# Reading a minibinder interface on adenosylcobinamide kinase

The surface this binder covers is a helical face of adenosylcobinamide kinase from Oscillospiraceae, where charged side chains lie beside a small hydrophobic patch. Two helices of the 66-residue minibinder rest across it. Every structure and binding effect here is a computed prediction, not an experimental finding.

Target sequence: MTLIIGGAYSGKTDFALRKYSLNESEIIDGSDCAEDRIYSCRAIKNFHLFVQKYGIETGTELAERIYLRNPGIVIISNEIGSGIIPMEKQDRLWREETGRACCVIAKHSESVIRMCCGIPVFLKGEQDGD

Starting binder: QSERELKFFREVLKEYDAAKARVAAEPGSAAGEEAEKYLRHIEDVLSGRFGKSIPRYARESEKLNQ

The two are predicted to dock like this:
Amino acid sequence: MTLIIGGAYSGKTDFALRKYSLNESEIIDGSDCAEDRIYSCRAIKNFHLFVQKYGIETGTELAERIYLRNPGIVIISNEIGSGIIPMEKQDRLWREETGRACCVIAKHSESVIRMCCGIPVFLKGEQDGD
Amino acid sequence: QSERELKFFREVLKEYDAAKARVAAEPGSAAGEEAEKYLRHIEDVLSGRFGKSIPRYARESEKLNQ
């Protein structure tokens, strides 16, 4: 399992395509997919939006199920914290559940990469064969 | 909480049984080798998540089958 995080336009998707030899059709969009697609895909982008749709109040259970059923997945998510001041209960809950899910994913992942302005920073694991 | 843990344990066992069936159906094939890899992964999930509690969860799971 691999987790790639960073801000919008940080180069997460482009990095994933190159590093993991994916094509764009192999990356499902978490904002616009059926829930069961995550268990058979090679990669998902916008995982934070997938959690918003399917993982509220169940984010850790969702992440554990993903690890059980699709341990090879590459998960691409925005870092949720761009809202400096939480405005609404649902946005706070979404931020919390996304954070909980990502912590479980990171725990099980061999690699955790943070994208900073197109530059990958390996928080867990090492850049192998590069 | 123990109900959620037992539910997840039963889900893991369901995946384990399915993987075993795939290995038995396609021995020595590429699909069979993938199923064996997945079976080992499920064993790692069991040991990592439940560890020494596996016999207890197995007994509790069997009570629910009755």

On the binder's first helix, Arg4 and Glu11 form salt bridges with the target's Glu61 and Arg65, while Phe8, Val12 and Glu15 gather around its Leu68. On the second, Tyr38, His41 and Val45 meet the target's Tyr67–Leu68 stretch, and Arg49 pairs with its Glu64. Each design below swaps one or two binder residues in the running best.

## The binder's flanks

E36K/D44K likely makes a better binder than the starting design. Neither original residue holds a steady target contact. Lys36 has none either, and Lys44 only grazes the target's Tyr67. Trading acids for bases may suit the glutamates on this face, but the contacts explain little, and neither swap can take the credit alone. Both carry forward into the running best.

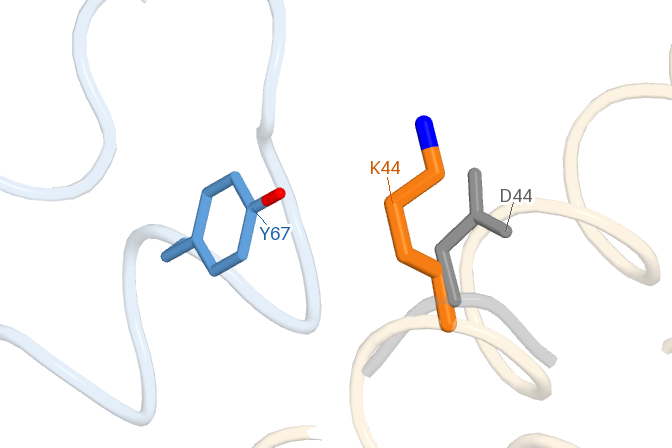
D44K beside the target's Tyr67, with the old side chain in gray, the new one in orange and target residues in blue. Only one of the repeated predictions is pictured each time, with dashes for its possible hydrogen bonds; the text counts only contacts that most of the models share.

Predicted binding after K14R is on par with that of the running best. Both side chains are positive and neither steadily touches the target, so the interface has little to notice. Lys14 stays.

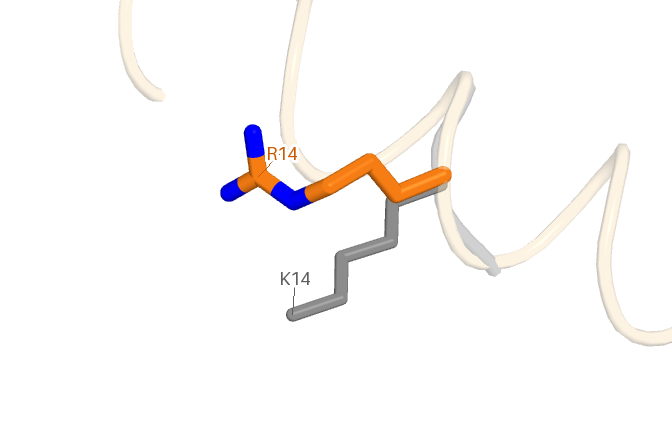
K14R, with no target residue close enough to draw.

The thing to know about E15M/G48S is that it weakens the predicted interaction. In the running best, Glu15 lies against the target's Leu68 and Arg69 and forms a salt bridge with the latter. Methionine keeps the touch but cannot pair charges, while Ser48 brushes the target's His108 where glycine had no steady contact. The lost bridge is a plausible cause, though the serine may share the blame.

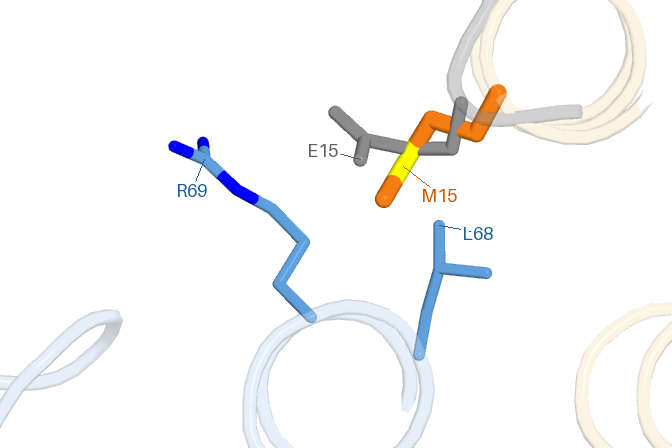
E15M with the target's Leu68 and Arg69.

A30P likely binds about as well as the running best. Proline can disrupt a helix, but position 30 makes no steady target contact with either residue, and the design seems to tolerate it. Ala30 stays.

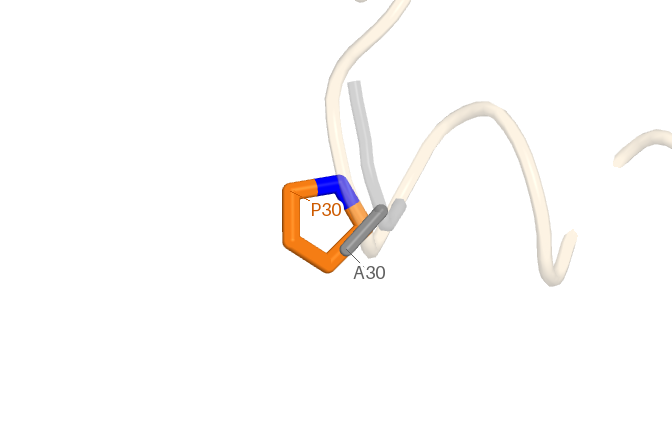
A30P, with no target residue near enough to be shown.

## The first helix near Leu68

Modelled binding after F8L is far worse than that of the running best. The binder's Phe8 spreads its ring over the target's Glu64, Arg65 and Leu68, and with leucine the model finds no reliable pose. Leucine is hydrophobic too, so the position probably needs the broad, flat shape of the ring.

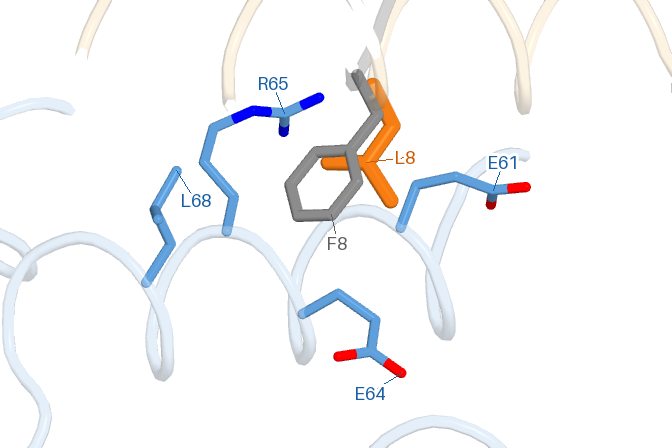
F8L among the target's Glu61, Glu64, Arg65 and Leu68.

V12W greatly weakens the predicted interaction. The binder's compact Val12 sits against the target's Leu68, whereas the tryptophan version cannot be placed with confidence. A double ring may simply be too much for the space between the helices.

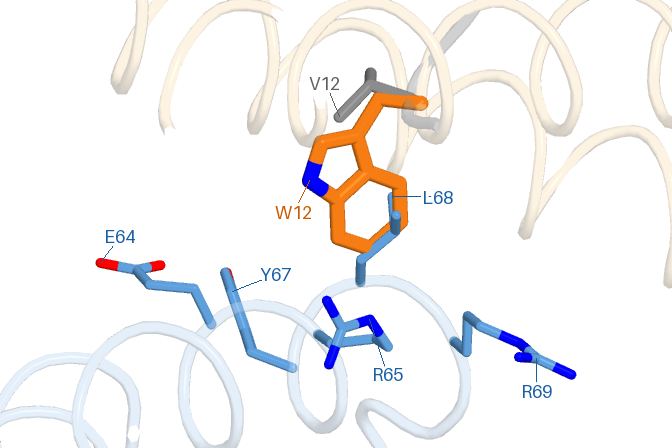
V12W laid onto the earlier design's pose, near the target's Glu64, Arg65, Tyr67, Leu68 and Arg69.

V12Y is likely a far poorer binder than the running best as well. Tyrosine is smaller than tryptophan, yet valine's contact with the target's Leu68 again gives way to an uncertain pose. Together the two designs suggest that position 12 lacks room for an aromatic ring, and valine stays.

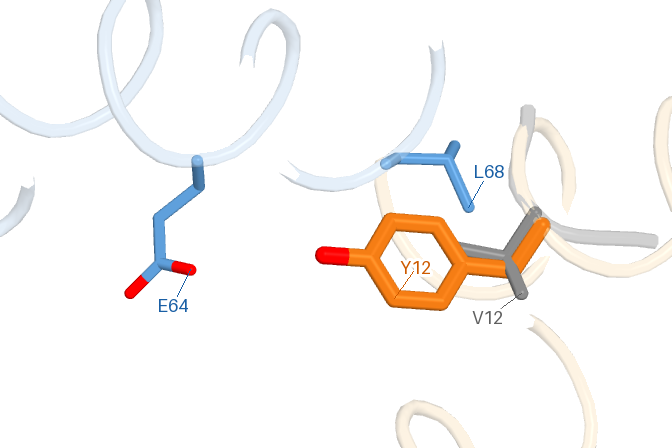
V12Y with the target's Glu64 and Leu68.

## Position 41 and the target's backbone

Predicted binding after H41R is far better than that of the running best. His41 hydrogen-bonds to the backbone of the target's Tyr67 and Leu68 and leans on Tyr67 and Pro71. Arginine keeps all of this and also lies along Leu68. Backbone carbonyls near the end of a helix are often free to accept hydrogen bonds, and arginine's long reach and flat, donor-rich tip probably suit them well.

The first helix's contacts shift too. Phe8, Val12 and Glu15 leave the target's Leu68, Phe8 picks up its Glu61, and Arg4 reaches its Glu57. The binder's Glu5 also ends up near the like-charged Glu61. The predicted gain may therefore reflect the whole reseating. H41R joins the running best.

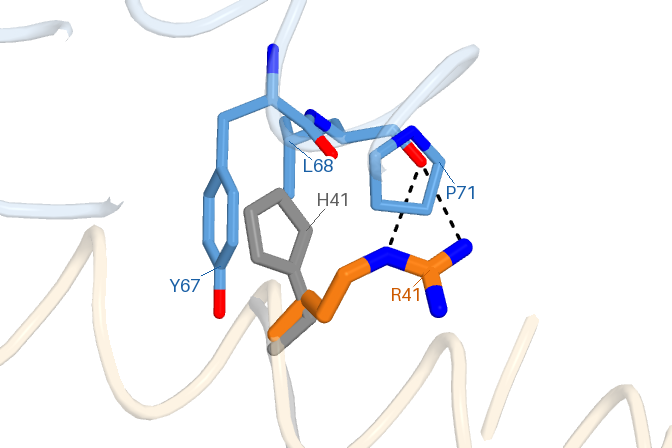
H41R with the target's Tyr67, Leu68 and Pro71, the old binder laid onto the new pose.

What stands out about R41E/G48A is how sharply it weakens the predicted interaction. No dependable pose remains. Glutamate cannot donate Arg41's hydrogen bonds, and its charge would face the electron-rich oxygens of the target's backbone. Alanine, meanwhile, adds a methyl group where the binder's Gly48 now makes a backbone hydrogen bond to the target's Lys107. Either swap could hurt.

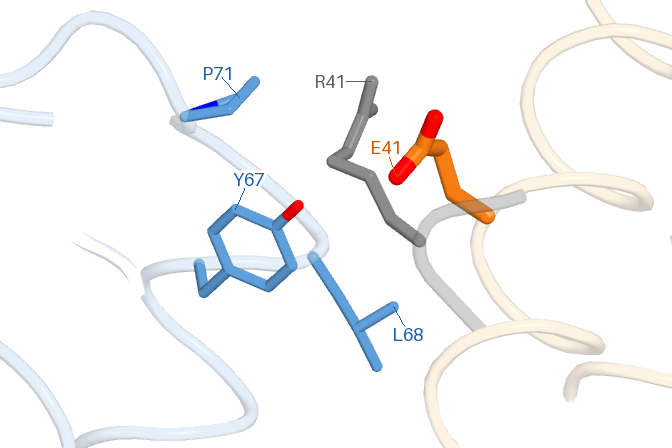
R41E with the target's Tyr67, Leu68 and Pro71.

R41W likely gives a far poorer binder than the running best. Arginine's hold on the target's Tyr67, Leu68 and Pro71 is replaced by a pose too uncertain to read. Tryptophan offers plenty of surface, but its rigid bulk probably cannot aim a hydrogen bond at that backbone as histidine and arginine do.

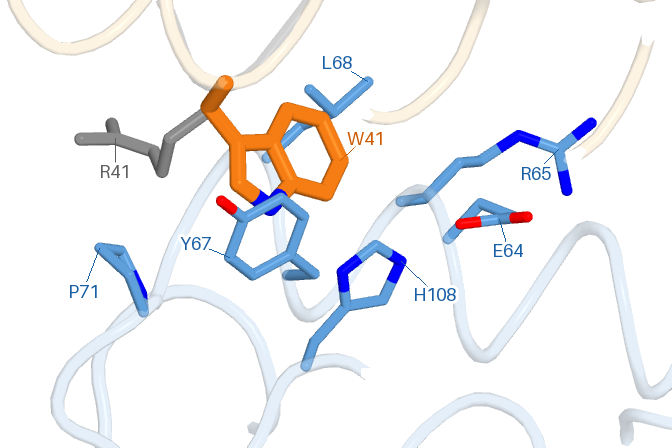
R41W laid onto the earlier design's pose, with target residues including Tyr67, Leu68 and Pro71.

## Charged side chains on both helices

Computed binding after E11W is worse than that of the running best. The binder's Glu11 forms a salt bridge with the target's Arg65. Tryptophan gives that up to rest against Arg65, Leu68 and Arg69, and the binder's Arg4 gains a bridge to the target's Glu57. The design still loses ground, which suggests that matching the charge here is worth more than covering extra surface.

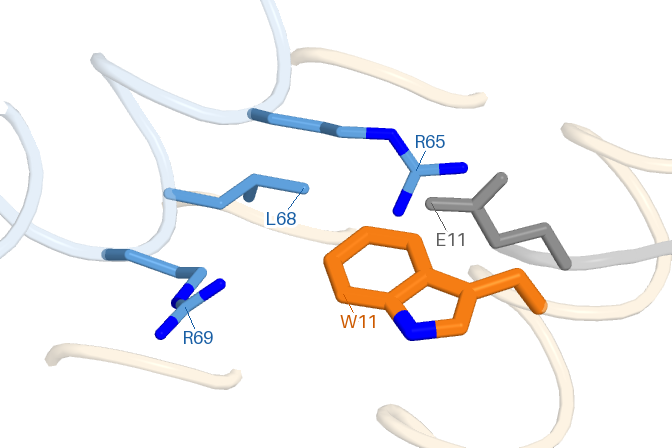
E11W with the target's Arg65, Leu68 and Arg69.

E11A/R49S greatly weakens the modelled interaction. Ala11 has no steady contact, so the bridge to the target's Arg65 is gone. Arg49 stretches across the target's Thr60, Glu61 and Glu64, hydrogen-bonding to the threonine and pairing with the glutamates, whereas Ser49 manages only a hydrogen bond to Glu64. Losing charge pairs on both helices probably explains the drop, though the cost cannot be divided between them.

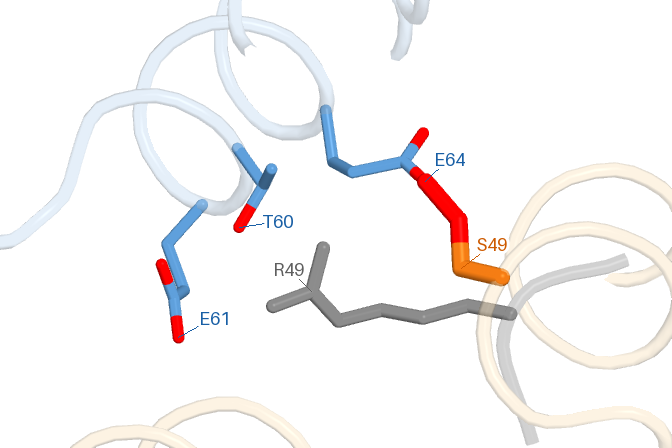
R49S with the target's Thr60, Glu61 and Glu64.

R41K is likely a far poorer binder than the running best. Lysine keeps the positive charge, yet the model can no longer settle on a pose. Charge alone seems insufficient at the target's Tyr67–Leu68 backbone. Arginine, like the original histidine, has a flat group with nitrogen donors that can both hydrogen-bond and lie against neighbors, and lysine's small tip may be unable to do both.

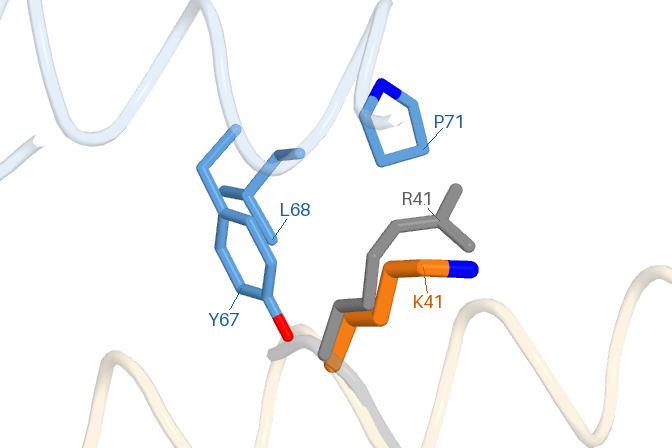
R41K with the target's Tyr67, Leu68 and Pro71.

## Along the target's helix, from Glu57 to Leu68

Predicted binding after E5Y/V45S is far worse than that of the running best, and the pose is in doubt. Replacing Glu5 removes a like charge near the target's Glu61, which might be expected to help. But Val45 nestles against the target's Glu64, Tyr67 and Leu68, a spot that a small, polar serine would fill poorly. Losing valine is the likelier cause, although neither swap is tested alone.

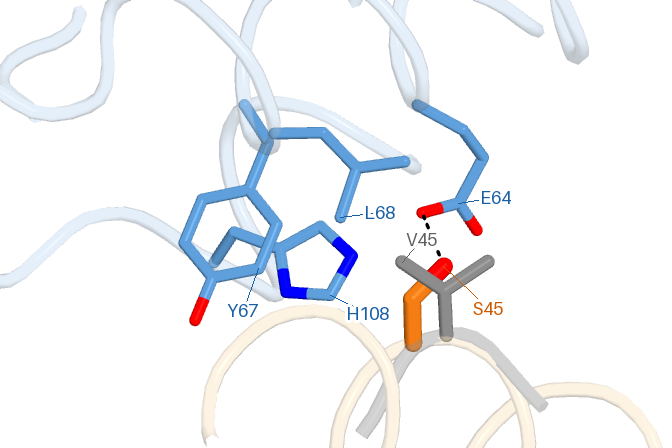
V45S with the target's Glu64, Tyr67, Leu68 and His108.

The effect of R4N is to weaken the predicted interaction. The binder's Arg4 forms salt bridges with the target's Glu61 and Glu97 and hydrogen-bonds to the backbone of Glu57. Asparagine, short and neutral, only skims Glu57, Thr58 and Glu61. This acidic corner appears to want both reach and positive charge.

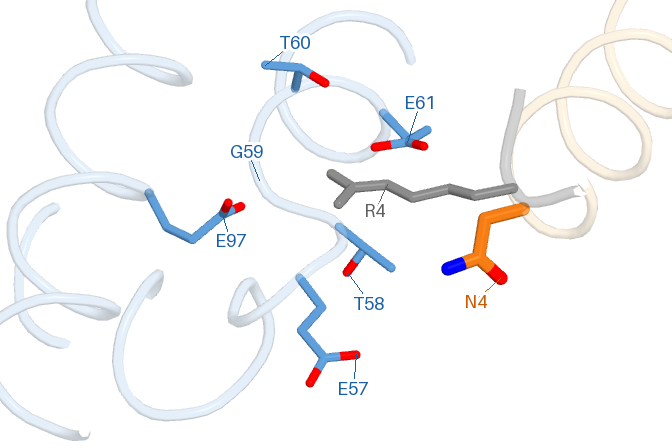
R4N with target residues including Glu57, Thr58, Glu61 and Glu97.

F8Y/E11Y likely binds far more poorly than the running best. Tyr8 still touches the target's Glu61 and Glu64 and adds a hydrogen bond to Glu64, but loses phenylalanine's contact with Arg65. Tyr11 rests against Arg65 without a salt bridge, and the binder's Val45 slips off Glu64. The new hydrogen bond apparently cannot offset these losses, and either tyrosine could be responsible.

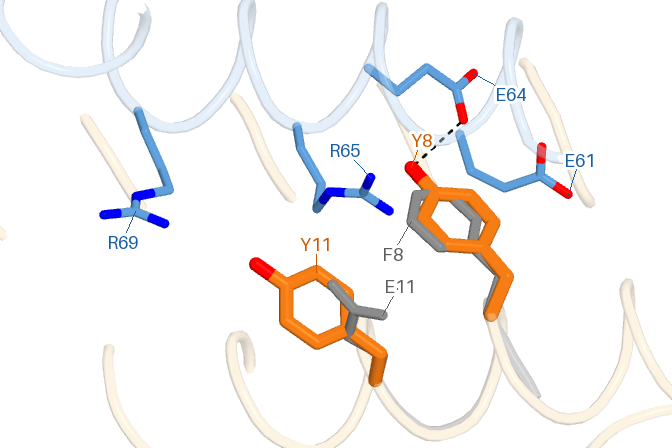
F8Y/E11Y with the target's Glu61, Glu64, Arg65 and Arg69.

Modelled binding after I42N is far worse than that of the running best. The binder's Ile42 sits against the target's Leu68, and the asparagine version yields no trustworthy pose. A polar amide is a poor partner for leucine, and it may also unsettle the binder's own helix.

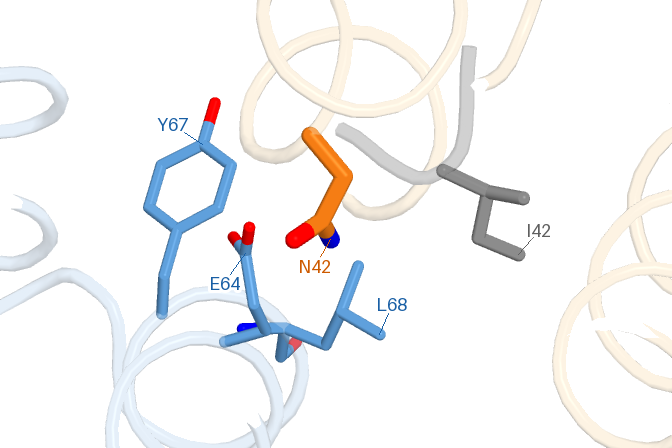
I42N laid onto the earlier design's pose, with the target's Glu64, Tyr67 and Leu68.

## What this surface wants

The best design overall carries E36K/H41R/D44K. It is predicted to bind far better than the starting design, with a confidently modelled interface.

Final binder: QSERELKFFREVLKEYDAAKARVAAEPGSAAGEEAKKYLRRIEKVLSGRFGKSIPRYARESEKLNQ

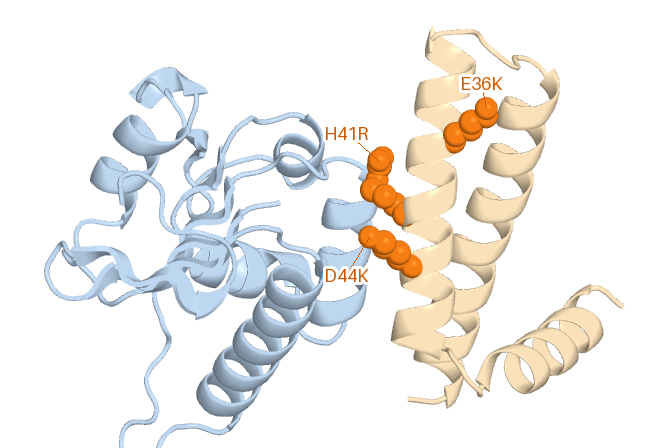
The final complex, with the target in pale blue, the binder in pale orange and the side chains that differ from the start as orange spheres.

The predictions favor arginine at binder position 41, hydrogen-bonding to the backbone of the target's Tyr67 and Leu68. Around it they favor hydrophobic side chains, with Ile42 and Val45 joining Tyr38 against the target's Leu68, and Phe8 lying flat across its Glu61, Glu64 and Arg65. They also favor matched charges: Arg4 and Arg49 toward the target's glutamates, and Glu11 toward its Arg65. The lysines at 36 and 44 are supported only as a pair, while positions 14 and 30 tolerate the swaps tried.

They argue against lysine or tryptophan at 41, leucine at 8, aromatic rings at 12, a small polar residue at 42, and trading salt bridges for extra surface. On weaker evidence from paired swaps, they also discourage a polar residue at 45 and any side chain in place of Gly48.